The target is an integron gene cassette protein.

Target sequence: MKKTFALTHEKKAPARLVDAIKNELKKYLKRERAKALPNDVDFWDFACRFGADEASAKPLHLAEMNAALDQAEATGWTSCYIEIIAKPGHRSTKG

Starting nanobody, numbered sequentially along the chain: QVQLQESGGGLVQPGSSLRLSCAASGFTFDKYIMHWVRQAPGKGPEWVSIIDSADIMIRYATSVKGRFSISRDNPSKTLYLQMNSLRPEDSAVYYCARQRYGEGDYESLVGIDYRGQGTQVTVSS

This is the structural model for those sequences.
């Protein structure tokens, strides 16, 4: 996923827009996690970037995405860019 | 006074299911990433699963993936672990645990600042 989301709307509060984004991310990630794993892959992991726009977006751990969306709303951003790319995940085999 | 109270453990046969619950109080539950951790007798603690407050970040230890399902209900301040197809090696005390707010290290024990007293799960014939 590489997508820009509006955080302002004529008829919807920013918090409602953030909740809709979170639901879209939840559905997207559920679909990506259900995809068949290649050999040598233990799970689907995700490389994420987040920012006000694509040019200013920075790396972000997926576990930080929820708080980052809340902060963008609280700060008054008018839009945000979200990038979530599936990547091979590997667990330690030594423990 | 952070409190985490686990329940739902028991003695079951292999192949059975159990659902664990964790009642949280004393903090803003809906702001925190939560974990399940387990500890078998004579073993170190083992991380089991993570969930963030919006169900965006959900992950499992390889040993339980496909059999266990983490969920939460923020209005009732409750964390759940659905455990299916239980095996003898799943026998452990299961702990509900809270991720330290604002800290990294999301798939290990290092980021955890509180855990409950645990609930015993025993899988044997």
């Amino acid at each position: 996923m590489k997508k820009t989301f509006a955080l302002t709307h004529e008829k919807k509060a920013p918090a409602r827009l953030v909740d809709a984004i979170k639901n879209e991310l939840k559905k997207y990630l559920k679909r990506e996690r259900a995809k068949a794993l290649p050999n040598d892959v233990d799970f689907w992991d995700f490389a994420c970037r987040f920012g006000a726009d694509e040019a200013s977006a920075k790396p972000l751990h997926l576990a930080e995405m929820n708080a980052a969306l809340d902060q963008a709303e609280a700060t008054g951003w008018t839009s945000c860019y979200i990038e979530i790319i599936a990547k091979p995940g590997h667990r330690s085999t030594k423990g | 006074q952070v409190q985490l109270q686990e329940s739902g453990g028991g003695l079951v046969q292999p192949g059975s299911s159990l659902r664990l619950s964790c009642a949280a109080s004393g903090f803003t539950f809906d702001k925190y990433i939560m974990h399940w951790v387990r500890q078998a007798p004579g073993k170190g603690p083992e991380w089991v699963s993570i969930i963030d407050s919006a169900d965006i970040m959900i992950r499992y230890a390889t040993s339980v993936k496909g059999r266990f399902s983490i969920s939460r209900d923020n209005p009732s301040k409750t964390l759940y672990l659905q455990m299916n197809s239980l095996r003898p090696e799943d026998s452990a005390v299961y702990y509900c645990a809270r991720q330290r707010y604002g800290e990294g290290d999301y798939e290990s024990l290092v980021g955890i600042d509180y855990r409950g007293q645990g609930t015993q799960v025993t899988v044997s014939s």

Every structure and binding outcome described here comes from a prediction, and none is measured.

## Step 1: D55Y

D55Y, in the binder's CDR2, lowers predicted affinity. Asp55 lies against target Lys26 and forms a salt bridge with it, which a neutral tyrosine cannot do. The variant has no reliable modelled pose, so it is uncertain whether the missing charge is the cause. The starting design is retained.

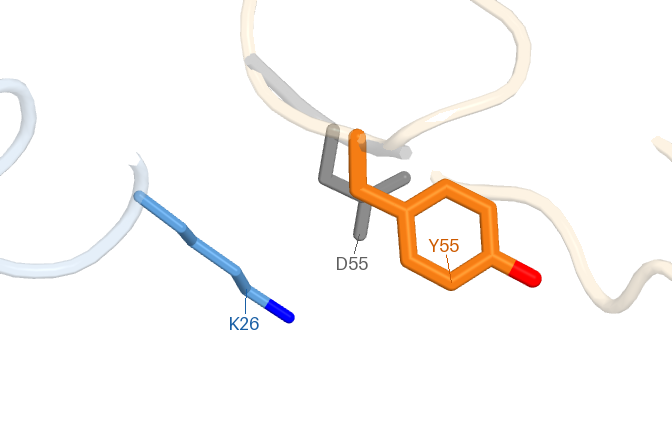
D55Y beside target Lys26, with the variant laid onto the earlier design's pose, the old side chain in gray, the new one in orange and the target residue in blue. These views use one predicted model apiece and draw its polar contacts as dashes; the text counts only contacts that most of the models share.

## Step 2: I56L

The CDR2 mutation I56L scores below the starting design and is dropped. Ile56 nestles among the target's helical residues Lys22, Leu25, Leu29 and Leu62, and makes a backbone hydrogen bond to Arg33. The leucine variant cannot be placed with confidence. Since the two side chains are equal in size, the position of the branch may matter in this largely hydrophobic pocket.

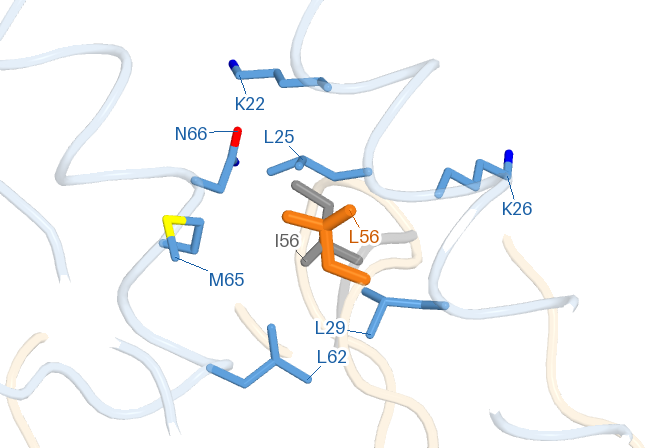
I56L among target Lys22, Leu25, Leu29, Leu62 and their neighbors.

## Step 3: Y101L

Y101L, in CDR3, gives a far better predicted binder and is carried forward. Neither Tyr101 nor Leu101 keeps up any contact with the target. Elsewhere, binder Arg59 is no longer near the like charge of target Arg91, while binder Glu107 loses its salt bridge to that arginine. Direct contacts do not explain the gain, which may come from a change in how the loop sits.

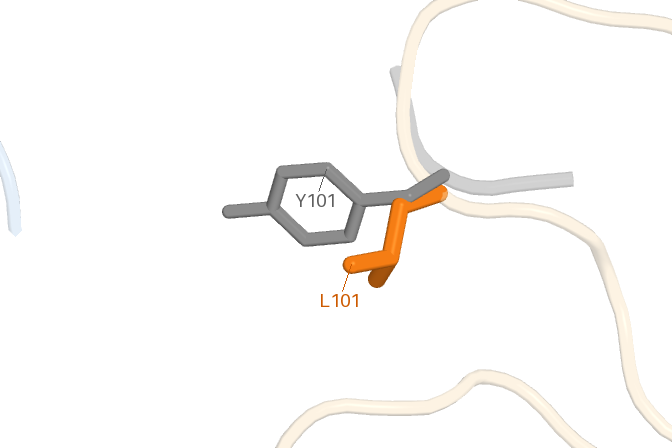
Y101L, with no target residue near enough to be drawn.

## Step 4: M57Y

With M57Y in CDR2, the modelled interaction gets much weaker than in the best design so far. Tyrosine touches the same target residues as methionine: His61, Leu62 and Ala63. However, binder Asp55 stops resting on target Lys26, and binder Ile56 loses both its contact with Leu25 and its backbone hydrogen bond to Arg33. The rigid ring probably displaces the adjoining part of the loop, and Met57 stays.

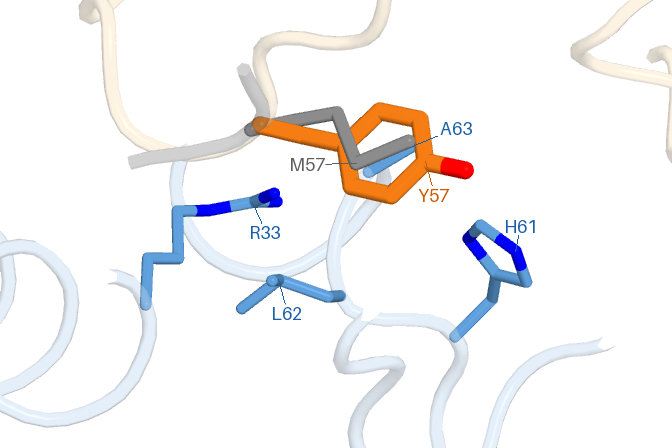
M57Y with target Arg33, His61, Leu62 and Ala63.

## Step 5: M57L

M57L is strongly disfavored by the calculation and is set aside. Met57 lies across target His61, Leu62 and Ala63, whereas the variant yields no dependable complex. Hydrophobicity alone seems insufficient here, and this surface may need methionine's flexible, unbranched chain.

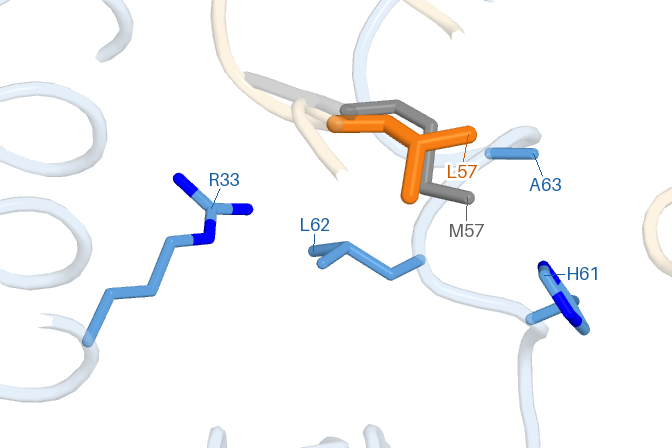
M57L near target Arg33, His61, Leu62 and Ala63.

## Step 6: I56F

I56F makes a poorer predicted binder, so isoleucine remains. Phenylalanine preserves the target contacts of Ile56, which in this background include Met65 and Asn66, and also reaches Lys26 and Leu69. Binder Asp52 gains a contact with target Ala63 as well. The wider contact does not help, perhaps because the ring crowds a pocket that isoleucine already fits.

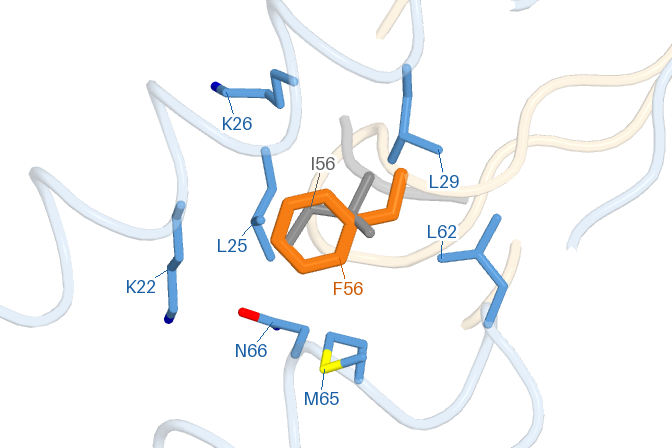
I56F surrounded by target residues including Leu25, Lys26, Leu29, Leu62 and Met65.

## Step 7: S53I

Predicted affinity falls sharply with S53I in CDR2, and the mutation is rejected. The small Ser53 hydrogen-bonds to Asn66 on a target helix. Isoleucine removes the hydroxyl and adds nonpolar bulk. Either change could be responsible, but the variant's placement is too uncertain to separate them.

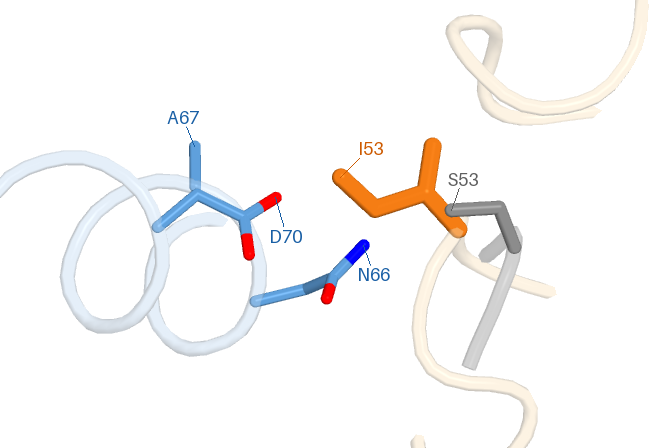
S53I laid onto the earlier design's pose, with target Asn66, Ala67 and Asp70.

## Step 8: E107D

E107D, in CDR3, scores far below the best design so far and is not kept. In this background Glu107 only grazes target His61, and the shorter Asp107 only brushes target Arg91. The charge is unchanged, and such faint contacts do not account for so large a loss.

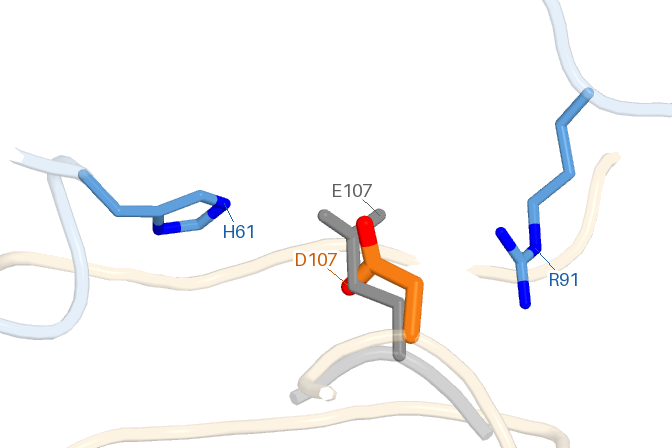
E107D with target His61 and Arg91.

## Step 9: G104K

Predicted affinity rises with G104K in CDR3. Gly104 has no lasting contact with the target, whereas Lys104 forms a salt bridge with the target's helical Glu64. Binder Glu107 also regains its salt bridge with target Arg91, while binder Tyr106 stops packing against Glu64 but keeps its hydrogen bond to it. The added charge pairs plausibly explain the gain. The best design so far now carries Y101L and G104K.

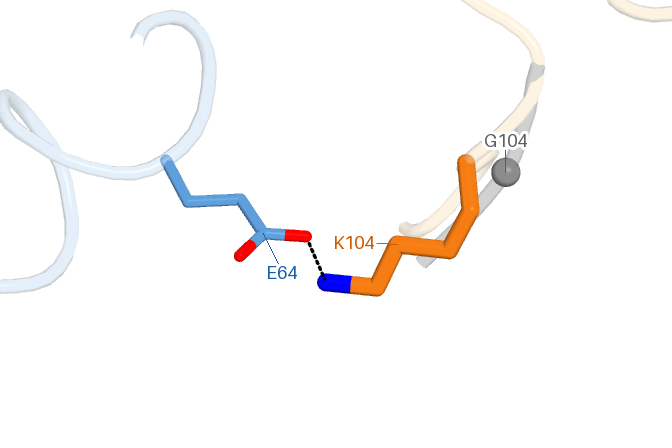
G104K beside target Glu64.

## Step 10: M57D

M57D gives a much poorer predicted binder and is discarded. No trustworthy pose emerges for the variant. A short, charged aspartate is probably unable to replace the nonpolar contact that Met57 makes with target His61, Leu62 and Ala63, and burying its carboxylate would be costly.

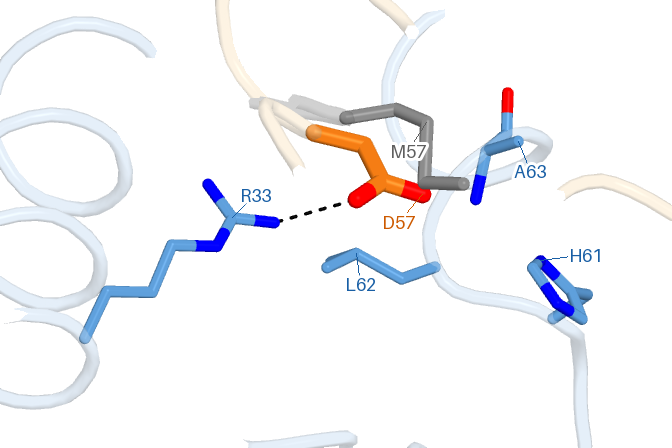
M57D alongside target Arg33, His61, Leu62 and Ala63.

## Step 11: Y106T

The calculation strongly disfavors Y106T in CDR3, so tyrosine stays. Tyr106 rests on target His61 and Ala63 and hydrogen-bonds to Glu64, while the variant has no well-defined binding mode. Threonine also has a hydroxyl, but it likely lacks the reach and broad surface needed for these contacts.

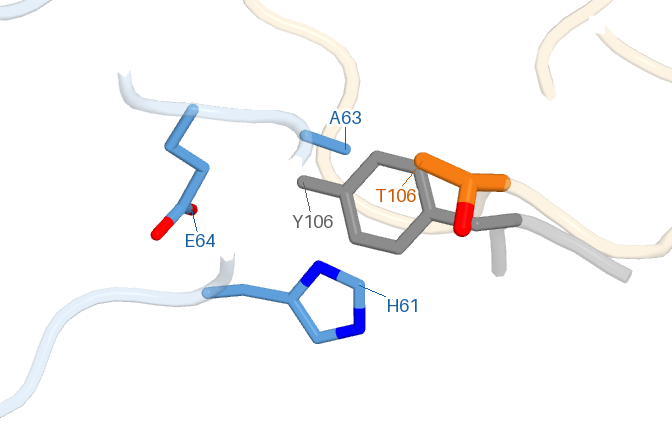
Y106T with target His61, Ala63 and Glu64.

## Step 12: R59D

R59D, in CDR2, greatly weakens the modelled interaction and is dropped. Arg59 lies against Phe43 and pairs with Asp45, both on a target strand. Asp59 gives up both contacts and forms a salt bridge with target Arg91 instead. Binder Ala54 also loses contact with target Lys22, and binder Tyr106 again leans on target Glu64. The new charge pair with a loop residue apparently cannot replace the hold on the strand.

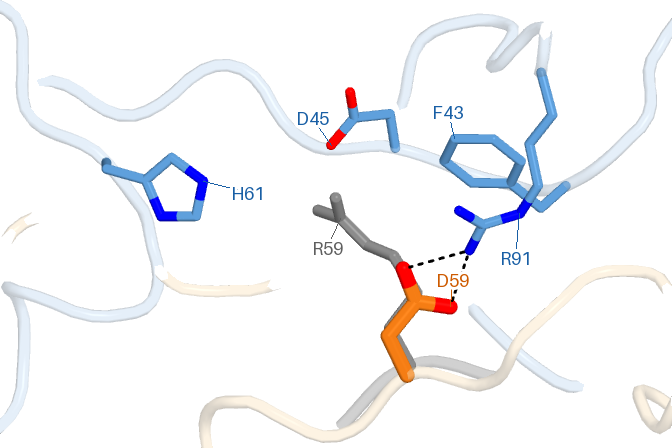
R59D with target Phe43, Asp45, His61 and Arg91.

## Step 13: Y106L

Y106L scores far below the best design so far, which stays unchanged. Leucine's side chain cannot make the hydrogen bond to target Glu64 and offers no flat ring to His61 and Ala63. The variant's pose is unresolved, but together with Y106T the result suggests that this site needs a long aromatic side chain with a polar tip.

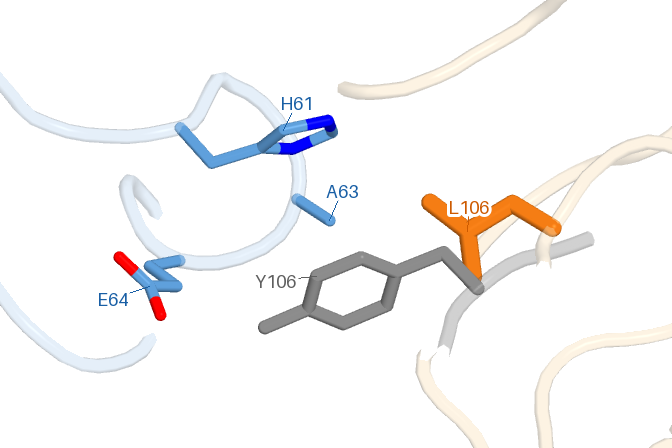
Y106L near target His61, Ala63 and Glu64.

## Step 14: A54D

With A54D in CDR2, predicted affinity drops steeply, and alanine is retained. Ala54 fits against target Lys22 and Asn66. Aspartate could in principle pair with the lysine, yet the variant cannot be positioned reliably. The space may be too tight or too sheltered from water for a larger, charged group.

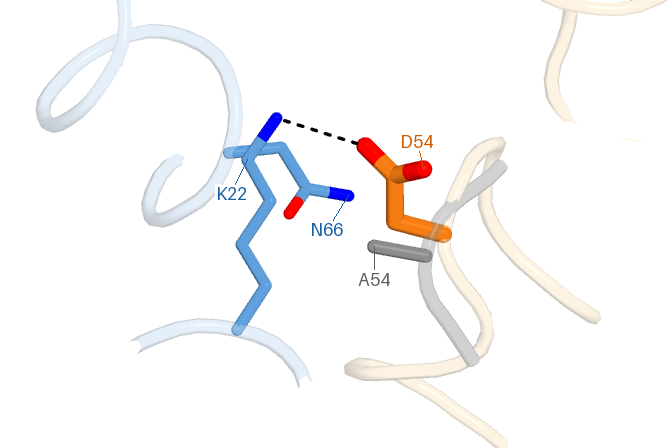
A54D beside target Lys22 and Asn66.

## Step 15: R59K

R59K is a far poorer predicted binder and is not adopted. Lysine keeps the positive charge but loses the contacts with target Phe43 and Asp45, and only skims His61. Other binder residues let go too: Ala54 of target Asn66, Met57 of His61, and Lys104 of its salt bridge with Glu64. Arginine's longer reach and flat guanidinium group probably matter in addition to its charge.

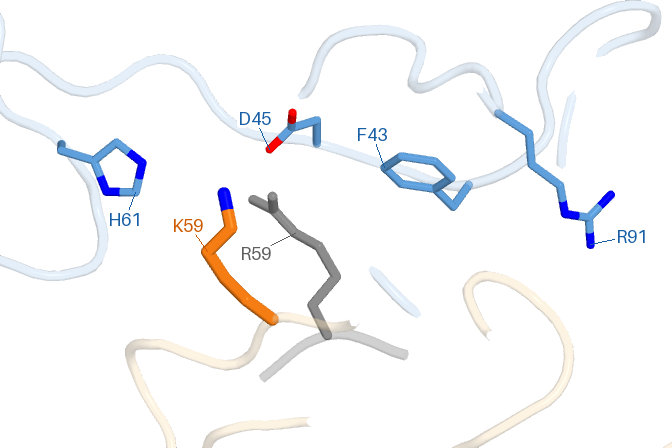
R59K near target Phe43, Asp45, His61 and Arg91.

## Step 16: I56M

The modelled interaction becomes much weaker with I56M, so Ile56 is kept. Isoleucine contacts target Lys22, Leu25, Leu29, Leu62 and Asn66, whereas the methionine variant has no convincing bound arrangement. Leucine, phenylalanine and methionine all score lower here, which suggests that the pocket prefers isoleucine's compact, beta-branched shape.

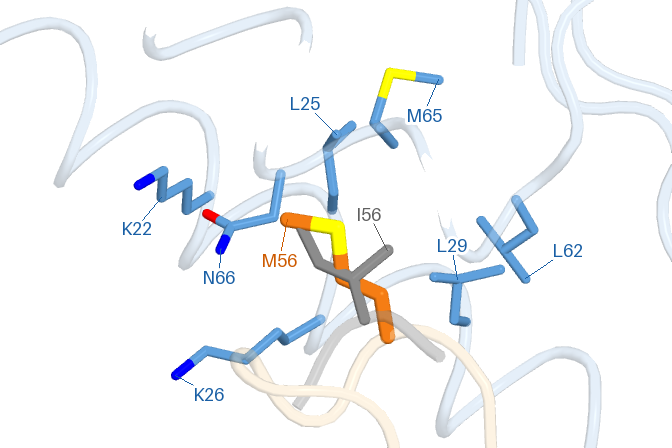
I56M among target residues including Lys22, Leu25, Leu29, Leu62 and Asn66.

## Step 17: D55Y

D55Y, now made alongside Y101L and G104K, scores above the best design so far and is carried forward. Tyr55 gives up the salt bridge with target Lys26 but still lies against that residue, possibly with its ring along the lysine's hydrocarbon stem. The same mutation is disfavored in step 1, so its effect appears to depend on the rest of the binder. The CDR3 changes may steady the complex enough for the ring to help, although the contacts do not establish this.

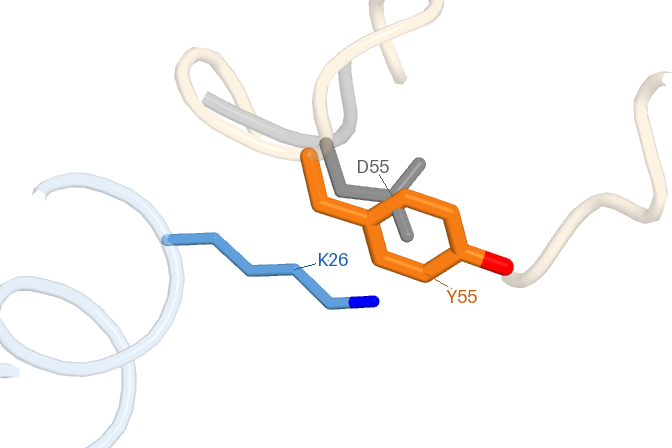
D55Y next to target Lys26.

## Step 18: I58V

I58V, in CDR2, leaves predicted affinity about the same and is not taken up. Both Ile58 and Val58 make a backbone hydrogen bond to target Arg33. Because this contact runs through the main chain, a slightly smaller side chain plausibly makes little difference.

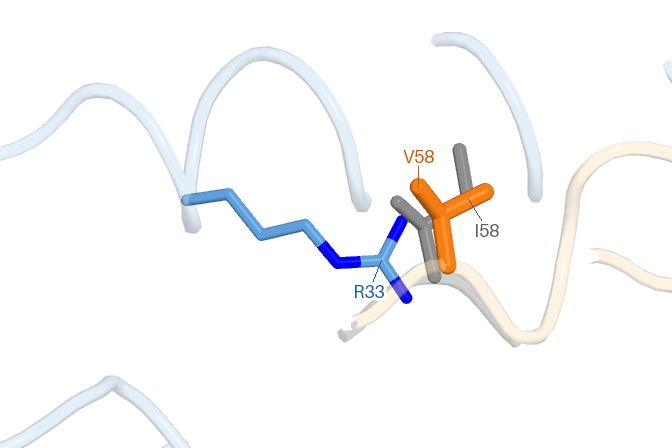
I58V beside target Arg33.

## The final design

The best design overall comes from step 17. It carries D55Y, Y101L and G104K, is a far better predicted binder than the start, and has a confidently modelled interface.

Final sequence: QVQLQESGGGLVQPGSSLRLSCAASGFTFDKYIMHWVRQAPGKGPEWVSIIDSAYIMIRYATSVKGRFSISRDNPSKTLYLQMNSLRPEDSAVYYCARQRLGEKDYESLVGIDYRGQGTQVTVSS

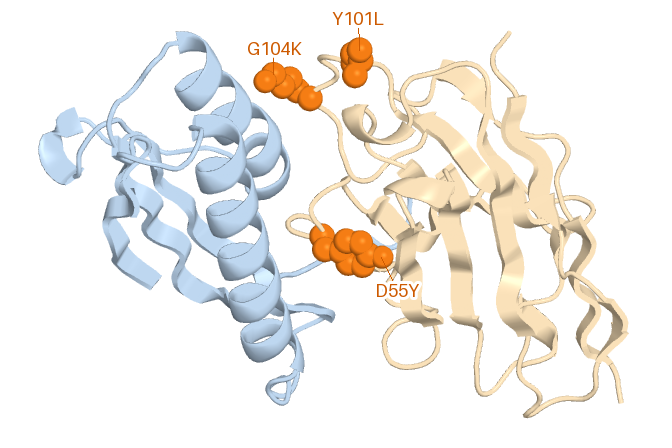
The whole final complex, with the target in pale blue, the binder in pale orange and the side chains changed by D55Y, Y101L and G104K as orange spheres.

## What the target wants from a binder

The predictions favor a CDR2 that closely matches the shape of the target's helical surface. Binder Ile56 occupies the pocket around target Leu25, Leu29 and Leu62, and the flexible Met57 covers target His61, Leu62 and Ala63. Small residues suit binder positions 53 and 54, with serine hydrogen-bonding to target Asn66 and alanine fitting against Lys22 and Asn66. Tyrosine at position 55 is favored against target Lys26 once the CDR3 mutations are present. Position 58 bonds through its backbone and accepts isoleucine or valine.

Around this core, the predictions favor specific polar pairings: binder Arg59 with target Asp45 and the nearby Phe43 ring, Lys104 and the aromatic Tyr106 with target Glu64, and Glu107 with target Arg91. The binder's framework residues Trp47 and Tyr60 also contact Arg91, though neither is tested. Leucine is strongly favored over tyrosine at binder position 101 despite making no steady contact.

The calculations argue against added bulk at binder position 53, aspartate at 54, 57 or 59, the aromatic replacements tried at 56 and 57, and removal of the tyrosine at 106. They also disfavor the conservative mutations I56L, I56M, M57L, R59K and E107D, so this target appears to need the right side-chain length and shape as well as matching charge or hydrophobicity.